A phenylalanine on an exposed strand was the most distinctive residue of this site, offering a binder both an aromatic ring to lean on and a backbone edge to pair with. It belonged to the target, a CarD family transcriptional regulator from Bacillota.

Target sequence: MFQVGEYIVCDHNGVCKVLGIAEMPELKKDILYYQLEPVYSKGSRIFVPVDSDKLVLRRVSSEEEVEALLDEIPSIETMWISNEKKREEEYREVARRYECREWVKIIKTIYLRKKSRRLEGKKITYIDEKYMKLAEDNLYGEISIPLHLTPDKVEKFIRERINKAAVSVIEE

Starting binder, an 80-residue minibinder: MSRYLTIHVEFDPATKSASVRVSDSGGGSYRVKVREDDDGDYYVYIYVPLDDDDDDDSPDVVVYEFPLTSDNTLTIPALL

All structures and binding effects here were computed rather than measured. At the start, binder V63 and E65 formed backbone hydrogen bonds with that phenylalanine, target F47, and with target R45. Between them, binder Y64 hydrogen-bonded to target H12 and N13, while the binder's two ends reached the target's helices. Each mutant was built on the template, the best design up to that point, and compared with it.

## Mutant 1

M to Q at position 1, V to T at 63 and F to Y at 66 brought no change in predicted binding. Threonine, branched like valine, kept the backbone bond and the packing with target F47 and also met M24. Tyrosine rested on target S44 as phenylalanine had, and residue 1 still only grazed the target.

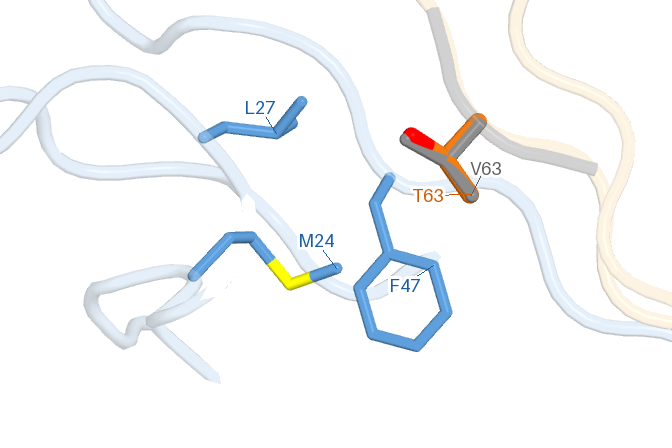
V to T at position 63 near target M24, L27 and F47, with the old side chain gray, the new one orange and target residues blue. These views use one predicted model apiece and draw its polar contacts as dashes; a bond that most other predictions lack is treated as absent in the text.

## Mutant 2

Changing R to L at position 31, S to L at 58, E to I at 65 and P to A at 67 impaired predicted binding. Isoleucine kept the backbone bond to target R45 but no longer packed against it, and alanine lost proline's contact with target G43. Residue 31 lost its faint contacts, while 58 traded packing on target K28 for a backbone bond. A looser end to the paired strand may have been the cost.

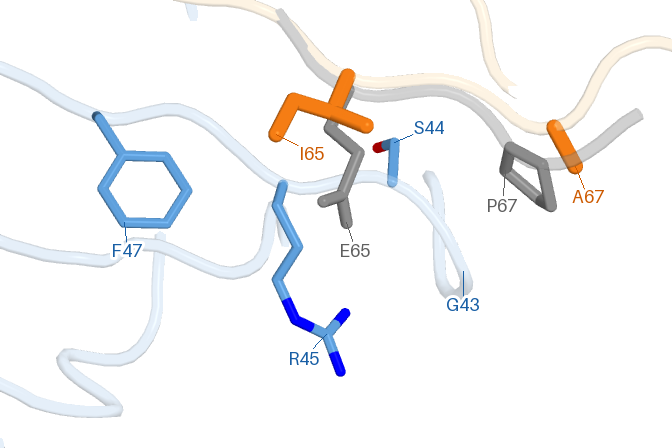
E to I at position 65 and P to A at 67, with target G43, S44, R45 and F47.

## Mutant 3

The variant with S to K at position 2, K to H at 33, V to M at 63 and Y to M at 64 behaved as a compromised binder in the model. Lacking tyrosine's hydroxyl, M64 lost the hydrogen bonds to target H12 and N13 and held only I46. The salt bridge from 33 to target E26 and the hydrogen bond from 2 to target K130 also went. M63 added packing on target L27, but the polar losses probably outweighed it.

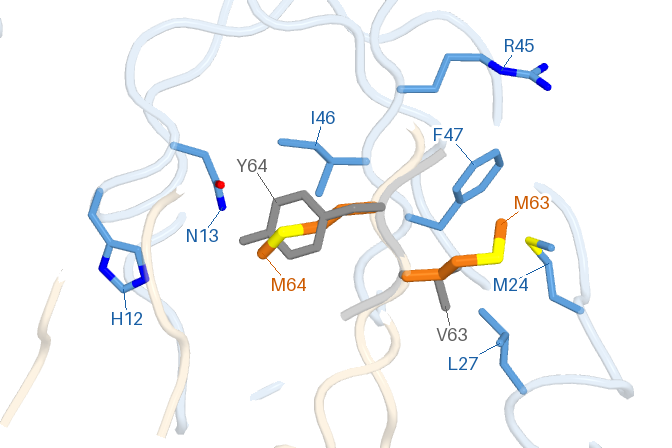
V to M at position 63 and Y to M at 64, with target H12, N13, I46 and F47.

## Mutant 4

It seemed that D to Y at position 51, V to I at 63 and A to G at 78 left predicted affinity where it was. The larger isoleucine reached target M24 and L27 as well as F47, but binder P77, beside the new glycine, let go of target H12. Residues 51 and 78 stayed peripheral, and gains and losses may have cancelled.

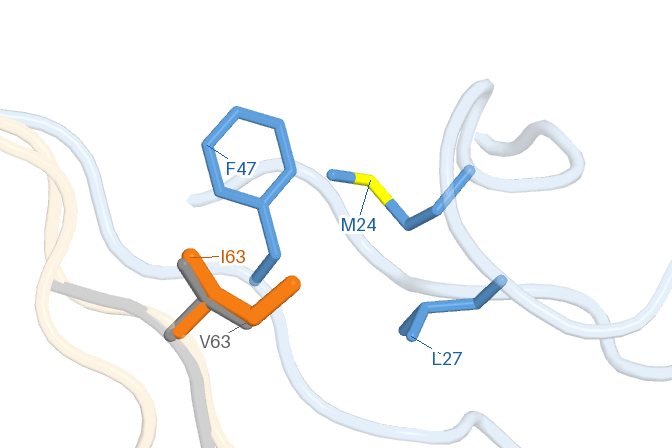
V to I at position 63, with target M24, L27 and F47.

## Mutant 5

D to N at position 41 made no appreciable difference to computed binding. Neither side chain had a steady contact with the target, so removing this charge presumably mattered little.

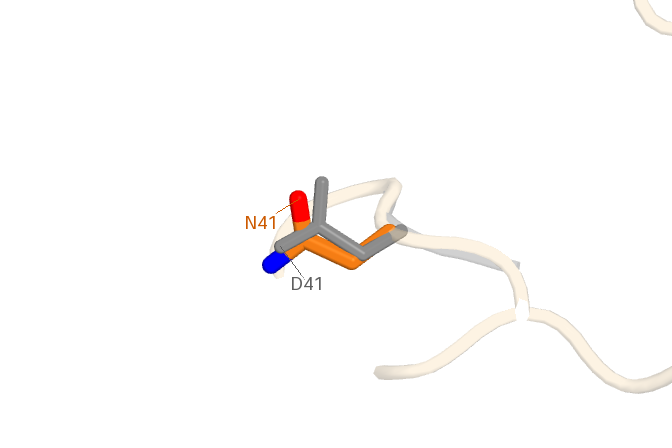
D to N at position 41, with no target residue close enough to be drawn.

## Mutant 6

Changing M to G at position 1 did not move predicted binding. Methionine had only brushed target K130, and glycine brushed K130 and E88. The first side chain appeared dispensable.

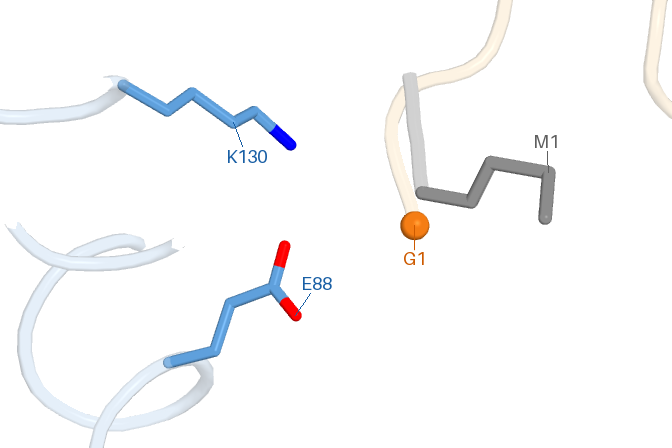
M to G at position 1, with target E88 and K130.

## Mutant 7

The variant with V to F at position 63, E to D at 65, P to M at 67 and A to L at 78 behaved as a severely compromised binder in the model, which could not place it reliably. Three changes struck residues that had held target F47, R45 and G43. A bulky ring at 63 might have crowded the strand pairing, and aspartate favors strands less than glutamate, but no single change could be blamed.

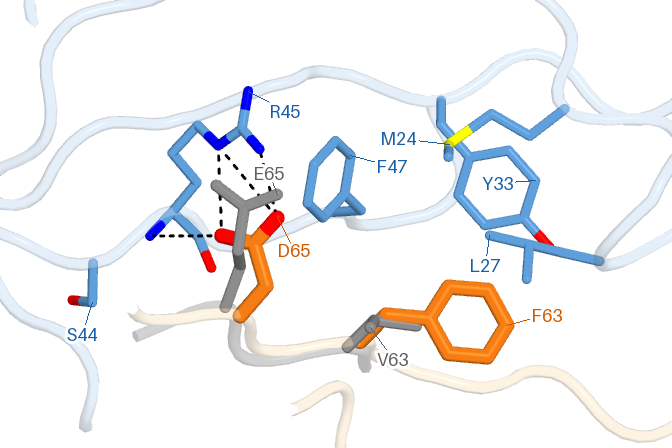
V to F at position 63 and E to D at 65, with target M24, L27, R45 and F47.

## Mutant 8

It seemed that S to L at position 2, A to L at 78, L to P at 79 and L to V at 80 left predicted affinity higher. Residue 2 exchanged a hydrogen bond to target K130 for packing against K130 and L134; the long stem of a lysine can serve as a nonpolar surface. V80 kept target Y98, packed on R92 and made a backbone bond to R96. P79 took over leucine's contact with target H12, which 78 still only skimmed. Both ends of the binder had changed, so the credit could not be divided here. This became the template.

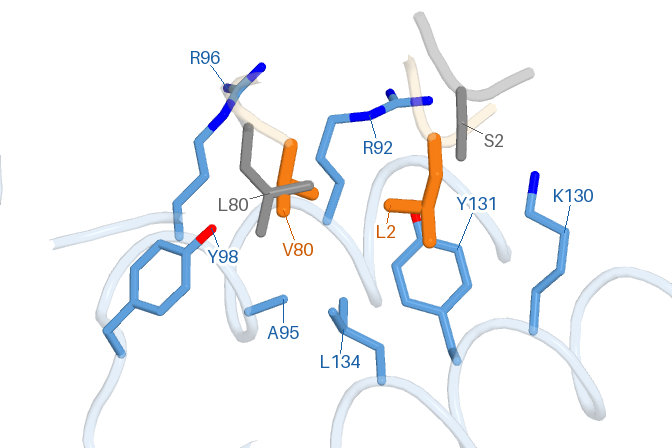
L to V at position 80 and S to L at 2, with target R92, R96, Y98, K130 and L134.

## Mutant 9

V to T at position 63, this time alone, gave no change from the template in predicted binding. Both residues packed on target M24 and F47 and kept the backbone bond to F47. A similar branched shape apparently sufficed, even with a hydroxyl.

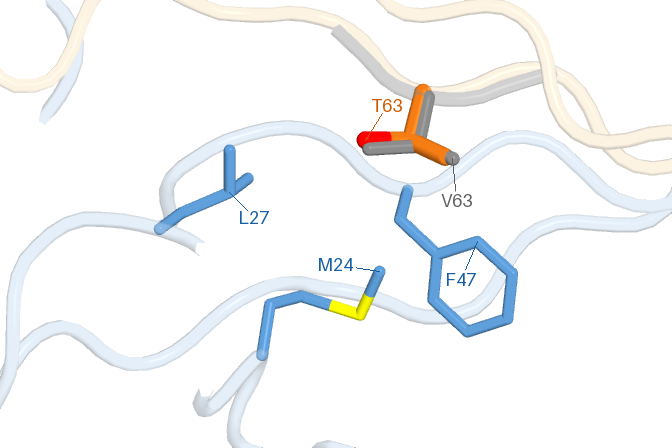
V to T at position 63, with target M24, L27 and F47.

## Mutant 10

Changing M to G at position 1, R to Y at 35 and V to A at 61 improved predicted binding. Residue 1 kept the backbone bond to target E88 that it made in the template, while 35 gave up a salt bridge to target E26. Alanine at 61 withdrew from target L27, and binder Y45 and V63 packed there instead. Since glycine alone had been neutral on the earlier template, this repacking was a plausible, though unproven, source of the gain. All three changes were carried forward.

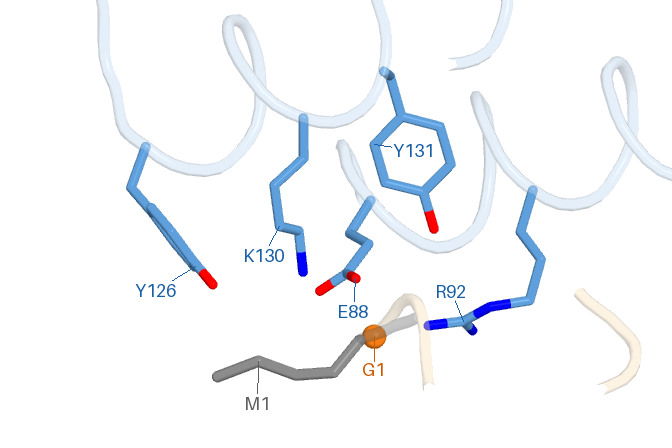
M to G at position 1, with target E88, R92, Y126 and K130.

## Mutant 11

The variant with D to P at position 56 behaved as an improved binder in the model. Aspartate had grazed target K28 and proline made no steady contact, so the effect was probably indirect. The backbone bond to K28 passed from binder S58 to D57, and binder D60 left target K28 and P49 to pack on K54. Binder Y35 also settled against target E26. Proline restricts the backbone and may have steadied this acidic loop. This became the template.

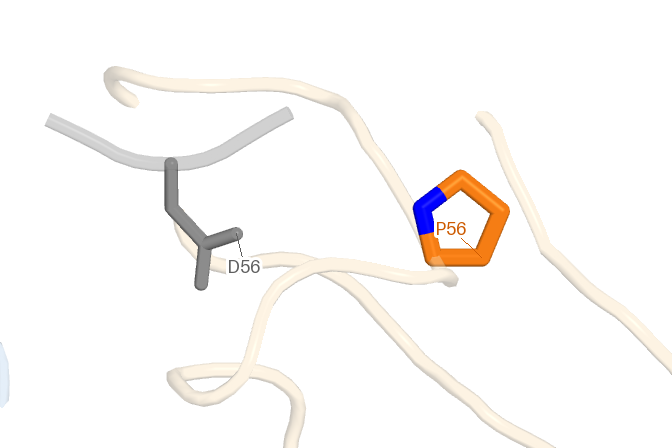
D to P at position 56, with the old binder laid onto the new pose and no target residue close enough to be drawn.

## Mutant 12

It seemed that A to M at position 61, Y to P at 64, E to M at 65 and V to A at 80 left predicted affinity far lower, with no trustworthy model of the complex. Proline at 64 was a natural suspect: it removed the side chain that had engaged target H12, N13 and I46, and it lacks the backbone NH of a regular strand. The other changes, including shrinking the residue against target R92, R96 and Y98, could also have contributed.

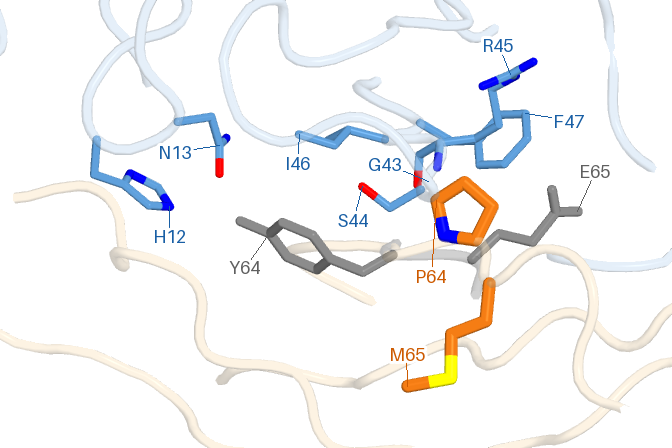
Y to P at position 64 and E to M at 65, laid onto the earlier design's pose, with target H12, N13, R45, I46 and F47.

## Mutant 13

Y to H at position 35, D to W at 52 and S to Y at 58 marked a regression in predicted binding. Histidine lost tyrosine's packing on target E26, and neither new ring at 52 or 58 found a firm contact. Binder D57 and D60 released target K28 and K54, suggesting a disturbed loop, for which a salt bridge from binder K33 to target E26 apparently did not compensate.

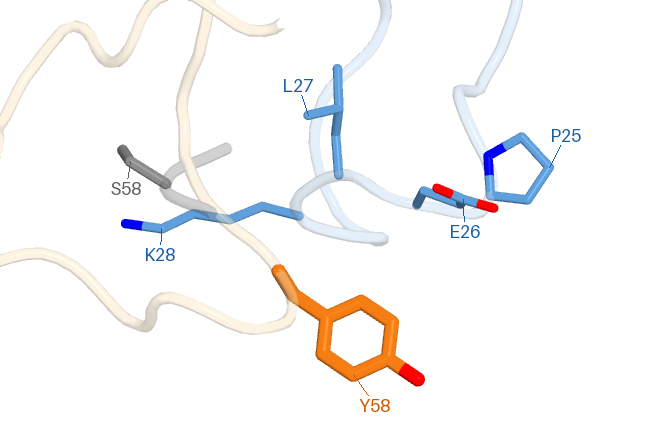
S to Y at position 58, with the old binder laid onto the new pose, near target P25, E26, L27 and K28.

## Mutant 14

Changing S to E at position 17 did not move computed binding. This strand position had no steady target contact before or after, so the added charge likely had no partner there.

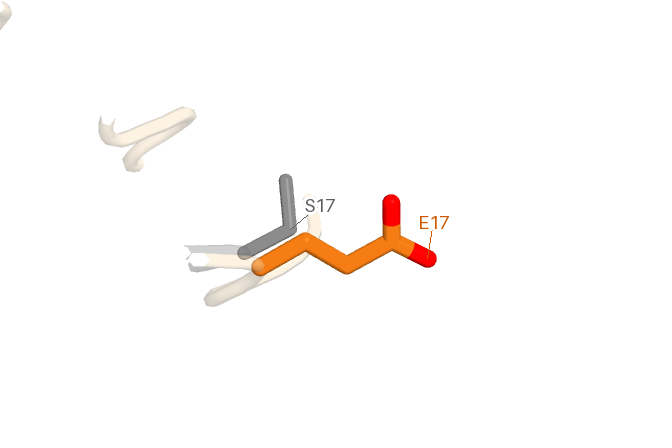
S to E at position 17, with no target residue close enough to be drawn.

## Mutant 15

The variant with L to S at position 2 behaved as a weaker binder in the model. Leucine had packed against target K130, Y131 and L134, whereas the small, polar serine held none of them. Binder V80 also shifted from target R96 to L134. This reversal isolated one change from mutant 8 and supported a real role for leucine in the predictions.

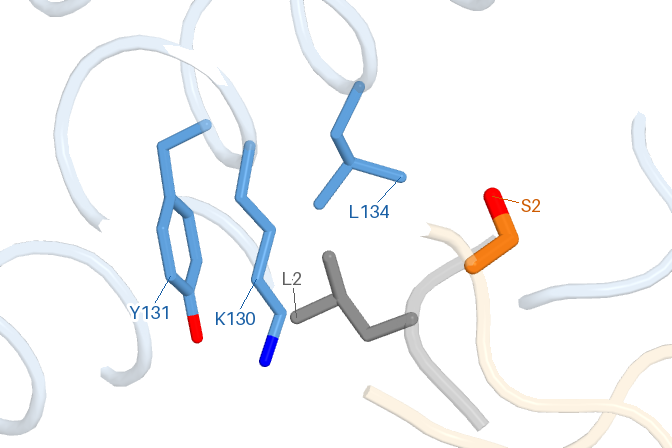
L to S at position 2, with target K130, Y131 and L134.

## Mutant 16

It seemed that E to K at position 65 left predicted affinity lower. The backbone bond to target R45 and the packing on F47 both survived, so the contacts did not explain the drop. A positive charge beside the target's arginine may have been unfavorable.

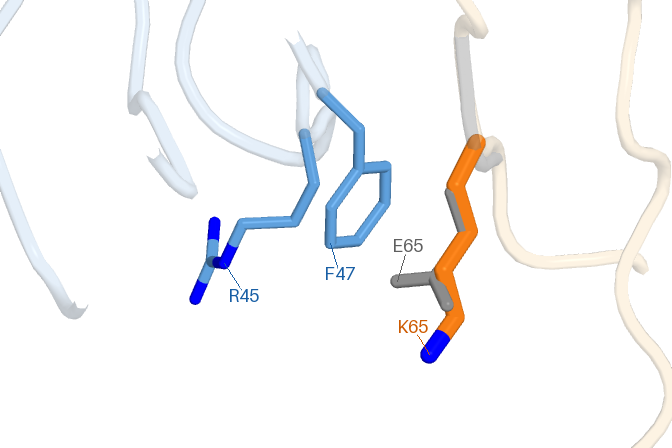
E to K at position 65, with target R45 and F47.

## The final design

Mutant 11 was the best overall, predicted to bind far better than the start, with a confidently modelled interface. It combined the changes of mutants 8, 10 and 11.

Final sequence: GLRYLTIHVEFDPATKSASVRVSDSGGGSYRVKVYEDDDGDYYVYIYVPLDDDDDPDSPDAVVYEFPLTSDNTLTIPLPV

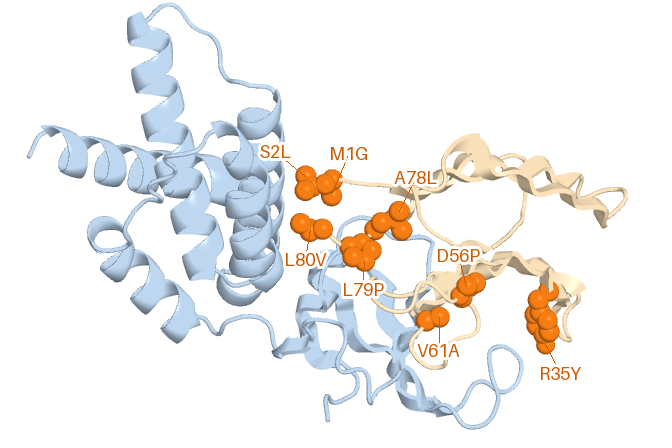
The whole final complex, with the target pale blue, the binder pale orange and side chains that differ from the start as orange spheres.

## What the target wanted

The predictions favored an intact binder strand from 62 to 66, paired with target R45 and F47. Position 63 suited a branched side chain, with valine and threonine equivalent. Tyrosine at 64 supplied both packing and hydrogen bonds around target H12 and N13. Glutamate was preferred to lysine at 65, and every mutant altering 64 or 65 fared worse, though mostly alongside other changes.

Around that strand, the predictions favored leucine at 2 against target K130, Y131 and L134, and proline at 56 in the loop. The best design also placed V80 against target R92, R96 and Y98, prolines 77 and 79 against target H12, and tyrosines 35, 45 and 47 against target E26 and L27, though none was tested alone. Positions 1, 17 and 41 tolerated the changes tried. The predictions argued against serine at 2 and lysine at 65 and, less directly, against proline within the paired strand, an aromatic ring at 63 and bulky rings at 52 and 58.